# A nanobody against an alpha/beta fold hydrolase from Facklamia hominis

Target hydrolase: MLLDHVDRLSPDRMIILDGAIITQDFMNTTIEEELAFTRQYIRANQLDMDSDTISTLLKIKFNADCDLFDRALQVPTLLLLADSPEELLEYKRAKVERHRHQTMIKSCFIANTSHDFHTEKPKEIAKAIRDFLSNDV

Starting nanobody: DVQLVESGGGLVQPGGSLRLSCAASESIFTIKYLAWYRQGPGEQRELVAVINFYRITIYADSVKGRFTISRDNAKNMVYLLMSNLRPEDTAVYYCNRFLHGPWGQGTQVTVSS

Backbone model:
């Protein structure tokens, strides 16, 4: 979702939280499943989100079926990745290793976290972001 | 297609607990959404719970706080732990990929004094 706004904002940096890496070569899903789960999630969490906008964005994401490494990024990008569940970690590690020569993307795994890691370890997330924005190596 | 077979149903008193199991014939490793449904007497089949491969879960309002869906990809199993059971939970329970059929035989849960 964040990737599609980069050119509009013309930012100096981009930060992605455990997203933009899993493609249909791994997952077994349909657009109908994605739409239905998202509507149930919105209802279950009482989120105030426009249904038509969400549906349009999901269809665009699903049809594109590309990860961050497939895009021609214009700015340095930090990709923070959760390390659980183990079967997703193995997939993520393989993809990061496959693209280890990509210089625009810095990938970092946050130990002992799940997909909601921004709530689990906010201090580690903040430190990784600060280090990235300061141009530390 | 993956075959999913439900088990673990039975007769239980109100307030009791049961764990339903769902065994897959093939790996569920890459199946993003797995779900439990139920159909009570004379009722339409309804969604009970969904779990994705991140283990994010969604529950029907009627079971939230009492039921827990889980998945064990290594064993190709999906579970539904039911606690504090009520007579209105009486139904045939079905496991499947989210939004998919055909439906199996299901497993009967009967909550009665």

The site centres on a target helix bearing acidic Glu33 and Glu34 and nonpolar Ala36 and Phe37. Beside it lie the target's loop around Asn28 and a patch including Ile22, Glu87, Leu88 and His115. Numbering is sequential along each chain, not by an antibody scheme. Nothing here is measured: all structures and outcomes are computed.

## CDR1 and the CDR2 strand

Problem: Is the lysine 32 to arginine variant affinity-enhancing, affinity-reducing or neutral?

Solution: Affinity-reducing, by prediction. Both CDR1 side chains touch target Met27 and Thr29 and form a salt bridge with Glu34. Elsewhere, binder Arg55 loses its bridge to target Glu87, and binder Leu99 leaves target Ala36, so the bulkier arginine may shift the fit.

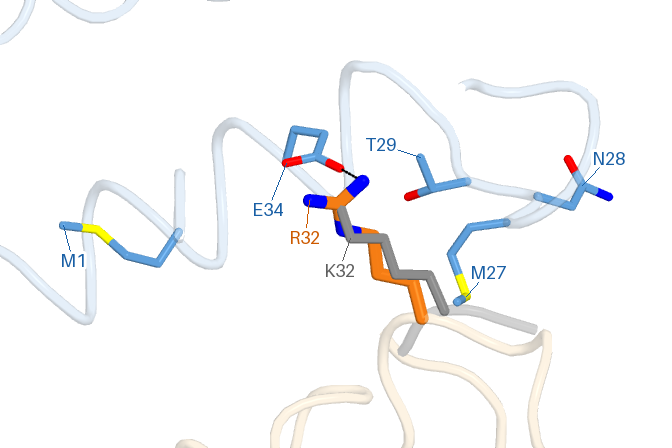
Lysine 32 (gray) to arginine (orange), with target Met27, Thr29 and Glu34 in blue. Dashes in these pictures mark polar contacts in a single prediction; the text goes by what most predictions agree on, which may be fewer bonds.

Problem: How does isoleucine 58 to threonine alter the way the binder recognises the target?

Solution: Predicted recognition is essentially unchanged. Though smaller and more polar, threonine keeps this CDR2 position against target Phe37, Gln40 and Tyr41. Binder Thr30 loses its backbone hydrogen bond to target Asn28 without evident net cost.

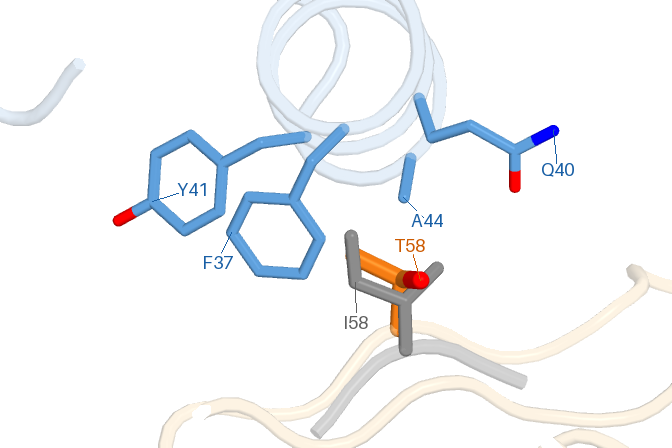
Isoleucine 58 to threonine, with target Phe37, Gln40 and Tyr41.

Problem: Hypothetically, would isoleucine 31 to valine make binding worse or better?

Solution: Neither, as modelled. Isoleucine only grazes target Asn28, and valine only grazes target Met27, suggesting that this CDR1 side chain contributes little.

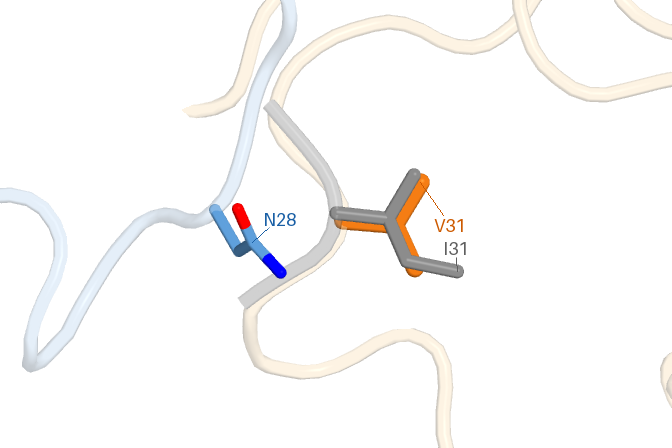
Isoleucine 31 to valine, with target Asn28.

Problem: Would isoleucine 58 to valine leave the nanobody binding any differently from the running best?

Solution: No, essentially no difference is predicted. Valine is one carbon smaller but still reaches target Phe37, Gln40 and Tyr41.

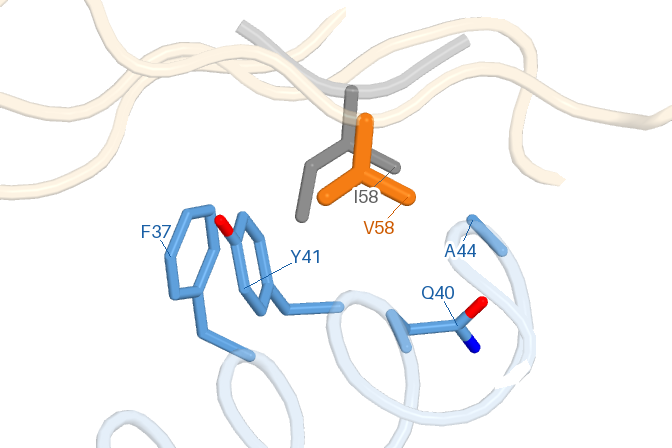
Isoleucine 58 to valine, with target Phe37, Gln40 and Tyr41.

Problem: Assuming the threonine 30 to aspartate variant were built, would it beat the running best?

Solution: Probably not; they are predicted to be even. This CDR1 residue gives up contact with target Phe26 but keeps its hydrogen bond to Asn28, which uses only backbone atoms. The starting design remains the running best.

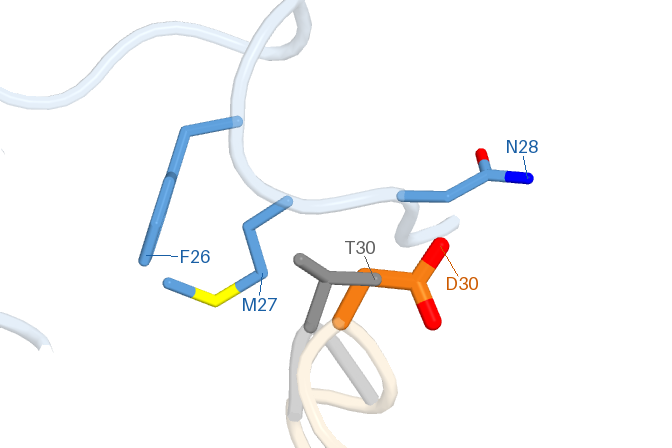
Threonine 30 to aspartate, with target Phe26 and Asn28.

## CDR2 and CDR3 around target His115 and Phe37

Problem: How does the tyrosine 54 to aspartate variant stack up against the running best?

Solution: Roughly level in predicted binding. The CDR2 tyrosine rests against target Ile22, Leu88 and His115. Aspartate reaches only the histidine but adds a hydrogen bond to it, which may offset the lost nonpolar contact.

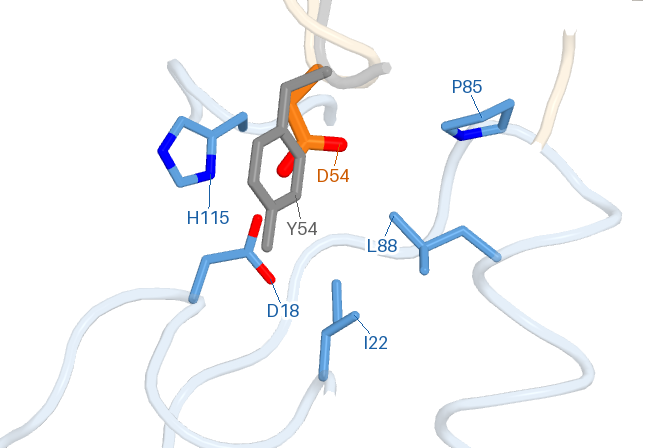
Tyrosine 54 to aspartate, with target Ile22, Leu88 and His115.

Problem: Is the phenylalanine 98 to methionine variant affinity-enhancing, affinity-reducing or neutral?

Solution: Affinity-enhancing, by prediction, and it becomes the running best. Both CDR3 side chains lie against target Ala36 and Phe37, but flexible methionine may fit the helix better than a rigid ring. Binder Lys32 also gains a backbone hydrogen bond to target Asn28, while binder Leu99 leaves target Glu33.

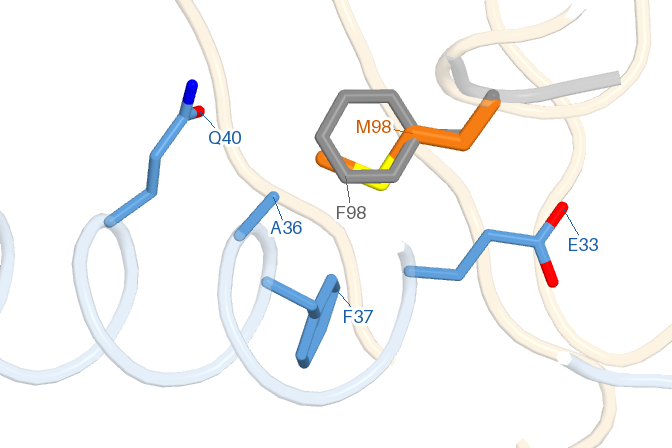
Phenylalanine 98 to methionine, with target Ala36 and Phe37.

Problem: How does isoleucine 58 to phenylalanine alter recognition of the target?

Solution: Modelled recognition is about the same, and isoleucine stays. The ring keeps target Gln40 but loses Phe37 and Tyr41, suggesting that this position is forgiving.

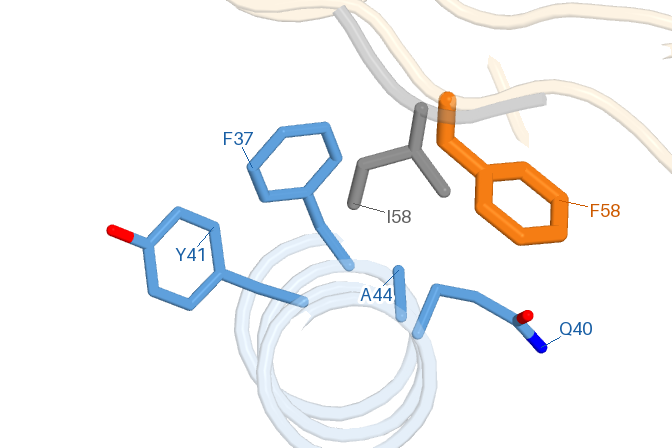
Isoleucine 58 to phenylalanine, with target Phe37, Gln40 and Tyr41.

Problem: Hypothetically, would asparagine 52 to tyrosine make binding worse or better?

Solution: Far worse, as predicted. The small CDR2 asparagine sits against target Phe37, where a large ring may not fit. The variant cannot be placed reliably on the target, so crowding is only a guess.

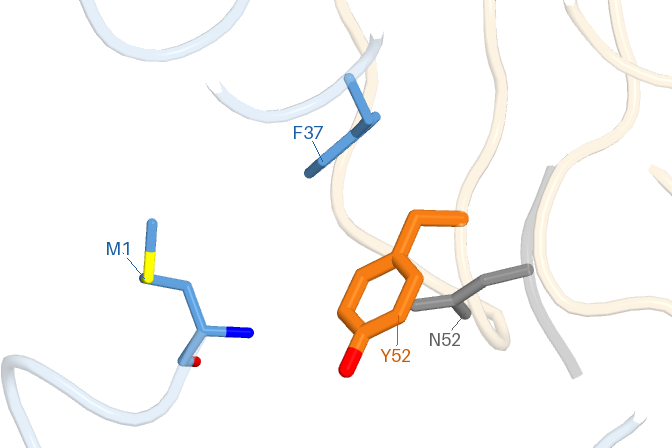
Asparagine 52 to tyrosine, with target Phe37.

Problem: Would methionine 98 to leucine leave the nanobody binding any differently?

Solution: No, predicted binding is much the same, and methionine stays. Leucine keeps target Ala36 and Phe37 and adds contact with Glu33. Another nonpolar side chain without a ring seems to serve equally well.

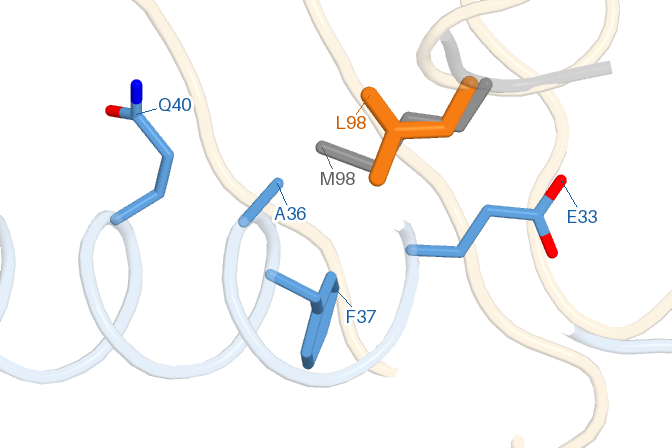
Methionine 98 to leucine, with target Glu33, Ala36 and Phe37.

## The target's glutamates and neighbouring nonpolar surfaces

Problem: Assuming the phenylalanine 29 to lysine variant were built, would it beat the running best?

Solution: Most likely, yes, by prediction, and Lys29 joins Met98 in the running best. Both the old and new CDR1 residues touch target Glu87. A positive charge plausibly suits that acidic neighbour better than a nonpolar ring, though no salt bridge appears and the contacts alone do not explain the gain.

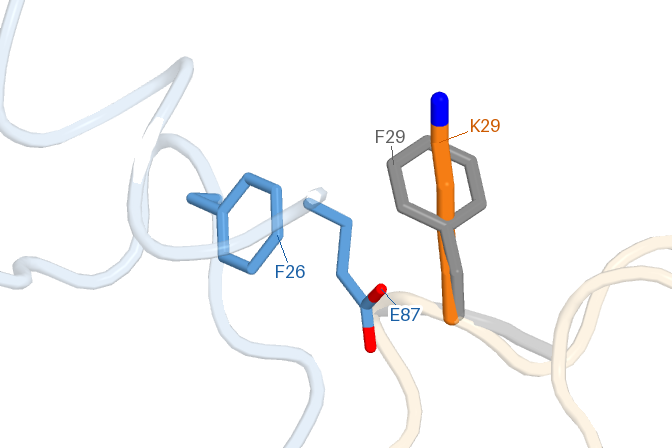
Phenylalanine 29 to lysine, with target Phe26 and Glu87.

Problem: How does the tyrosine 33 to isoleucine variant stack up against the running best?

Solution: Far behind it in predicted binding. The CDR1 tyrosine spans target Glu33, Glu34 and Phe37 and hydrogen-bonds to Glu34. Isoleucine loses Glu34 entirely, perhaps for lack of reach. Among other shifts, binder Lys29 leaves target Glu87, and binder Lys32 loses its backbone bond to target Asn28.

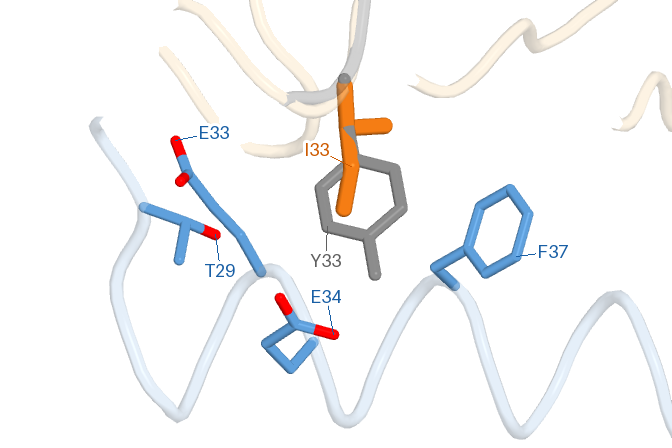
Tyrosine 33 to isoleucine, with target Glu33, Glu34 and Phe37.

Problem: Is the tyrosine 54 to isoleucine variant affinity-enhancing, affinity-reducing or neutral?

Solution: Sharply affinity-reducing, as modelled. Like aspartate, isoleucine loses target Ile22 and Leu88 while keeping His115, but it offers no hydrogen bond in return. That may explain the difference, although the two substitutions start from different designs.

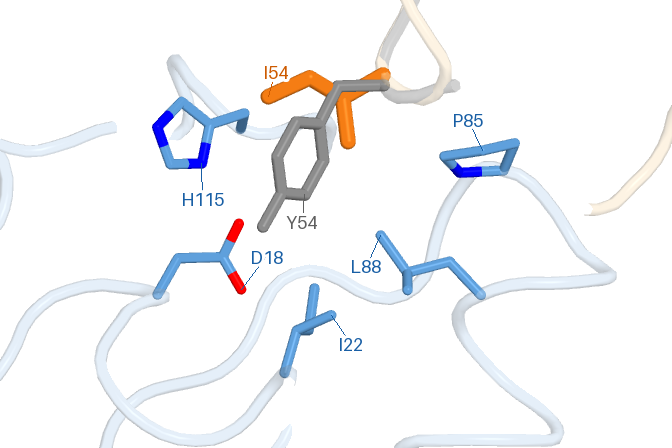
Tyrosine 54 to isoleucine, with target Ile22, Leu88 and His115.

Problem: How does isoleucine 56 to threonine alter recognition of the target?

Solution: Predicted recognition hardly changes, and isoleucine stays. This CDR2 position keeps target Phe37 and gives up Tyr41 and His115, so those contacts appear dispensable here.

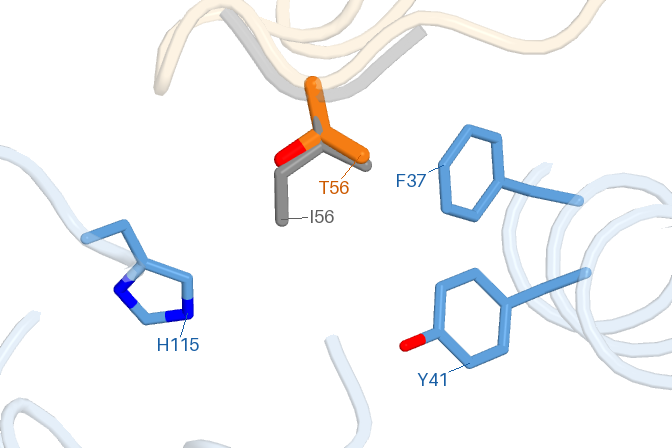
Isoleucine 56 to threonine, with target Phe37, Tyr41 and His115.

Problem: Hypothetically, would tyrosine 33 to phenylalanine make binding worse or better?

Solution: Neither, by prediction, and tyrosine stays. Removing the hydroxyl removes the hydrogen bond to target Glu34, yet the ring still covers target Glu33, Glu34 and Phe37. The ring seems to matter more than the bond.

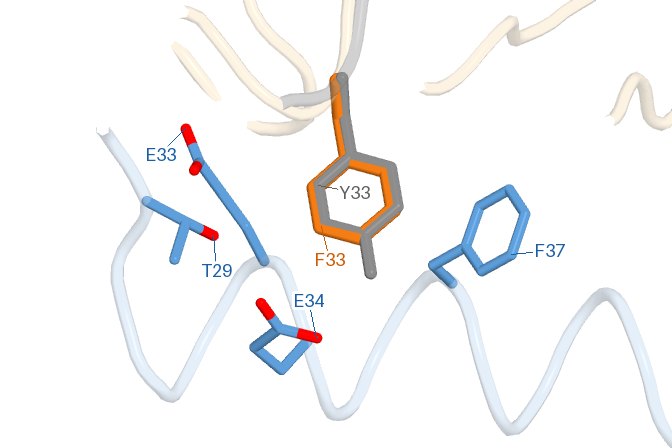
Tyrosine 33 to phenylalanine, with target Glu33, Glu34 and Phe37.

Problem: Would tyrosine 33 to leucine leave the nanobody binding any differently?

Solution: Yes, it is expected to bind far more weakly. Like isoleucine, leucine keeps target Glu33 and Phe37 but loses Glu34. With no contacts lost elsewhere, this strengthens the case for a long, flat ring.

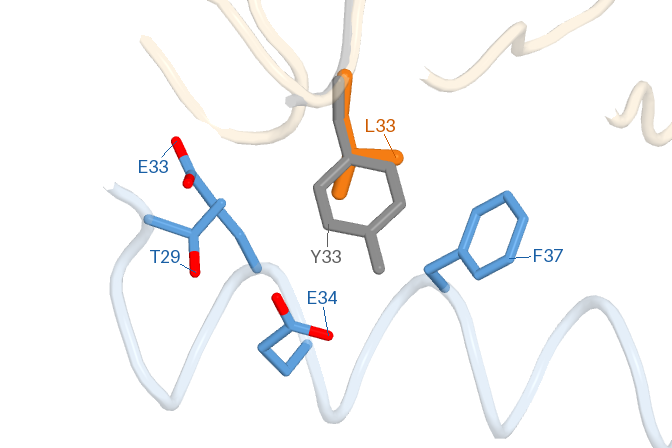
Tyrosine 33 to leucine, with target Glu33, Glu34 and Phe37.

Problem: Assuming the methionine 98 to tyrosine variant were built, would it beat the running best?

Solution: Probably not; it is predicted to fall short. Tyrosine still meets target Ala36 and Phe37, but binder Thr30 and Lys32 lose their backbone bonds to target Asn28. As with phenylalanine, a ring here may disturb how CDR1 settles.

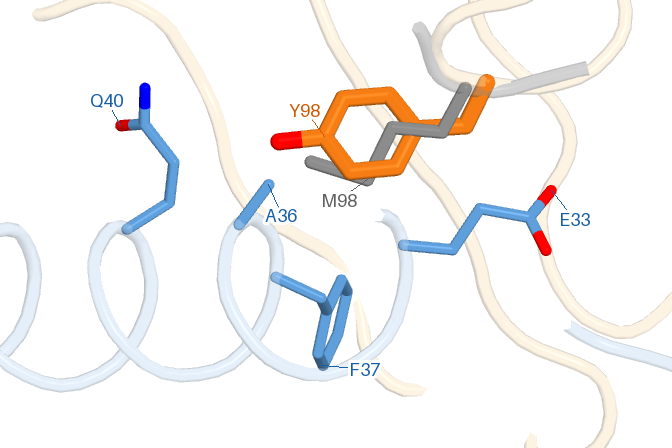
Methionine 98 to tyrosine, with target Ala36 and Phe37.

## The whole interface

The overall best carries phenylalanine 29 to lysine and phenylalanine 98 to methionine. It is predicted to bind far better than the start, and its interface is modelled with confidence.

Final nanobody: DVQLVESGGGLVQPGGSLRLSCAASESIKTIKYLAWYRQGPGEQRELVAVINFYRITIYADSVKGRFTISRDNAKNMVYLLMSNLRPEDTAVYYCNRMLHGPWGQGTQVTVSS

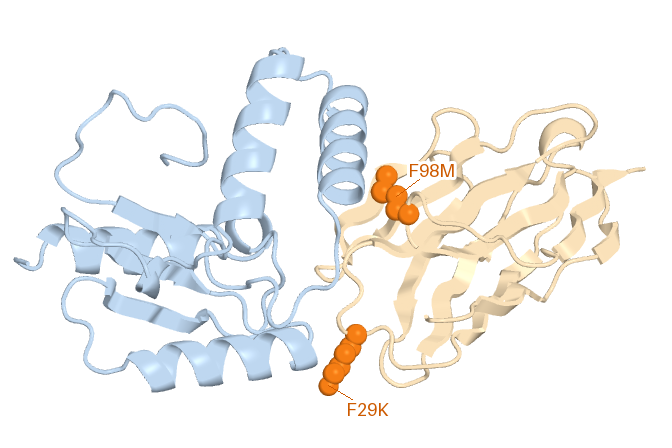
The final complex, with the target pale blue, the binder pale orange and binder Lys29 and Met98 as orange spheres.

The predictions favor a binder that surrounds target Phe37, with an aromatic ring at binder position 33 and methionine or leucine at 98. They favor lysine at 29 and 32, facing target Glu87 and Glu34 respectively. Binder Tyr54 and the unvaried Phe53 cover target Ile22 and Leu88, though aspartate, hydrogen-bonded to target His115, is tolerated at 54 in the starting design. Binder positions 30, 31, 56 and 58 accept the substitutions tried without gain.

The binder choices predicted to be worth avoiding are isoleucine or leucine at 33, isoleucine at 54 and tyrosine at 52, and, less severely, arginine at 32 and phenylalanine or tyrosine at 98.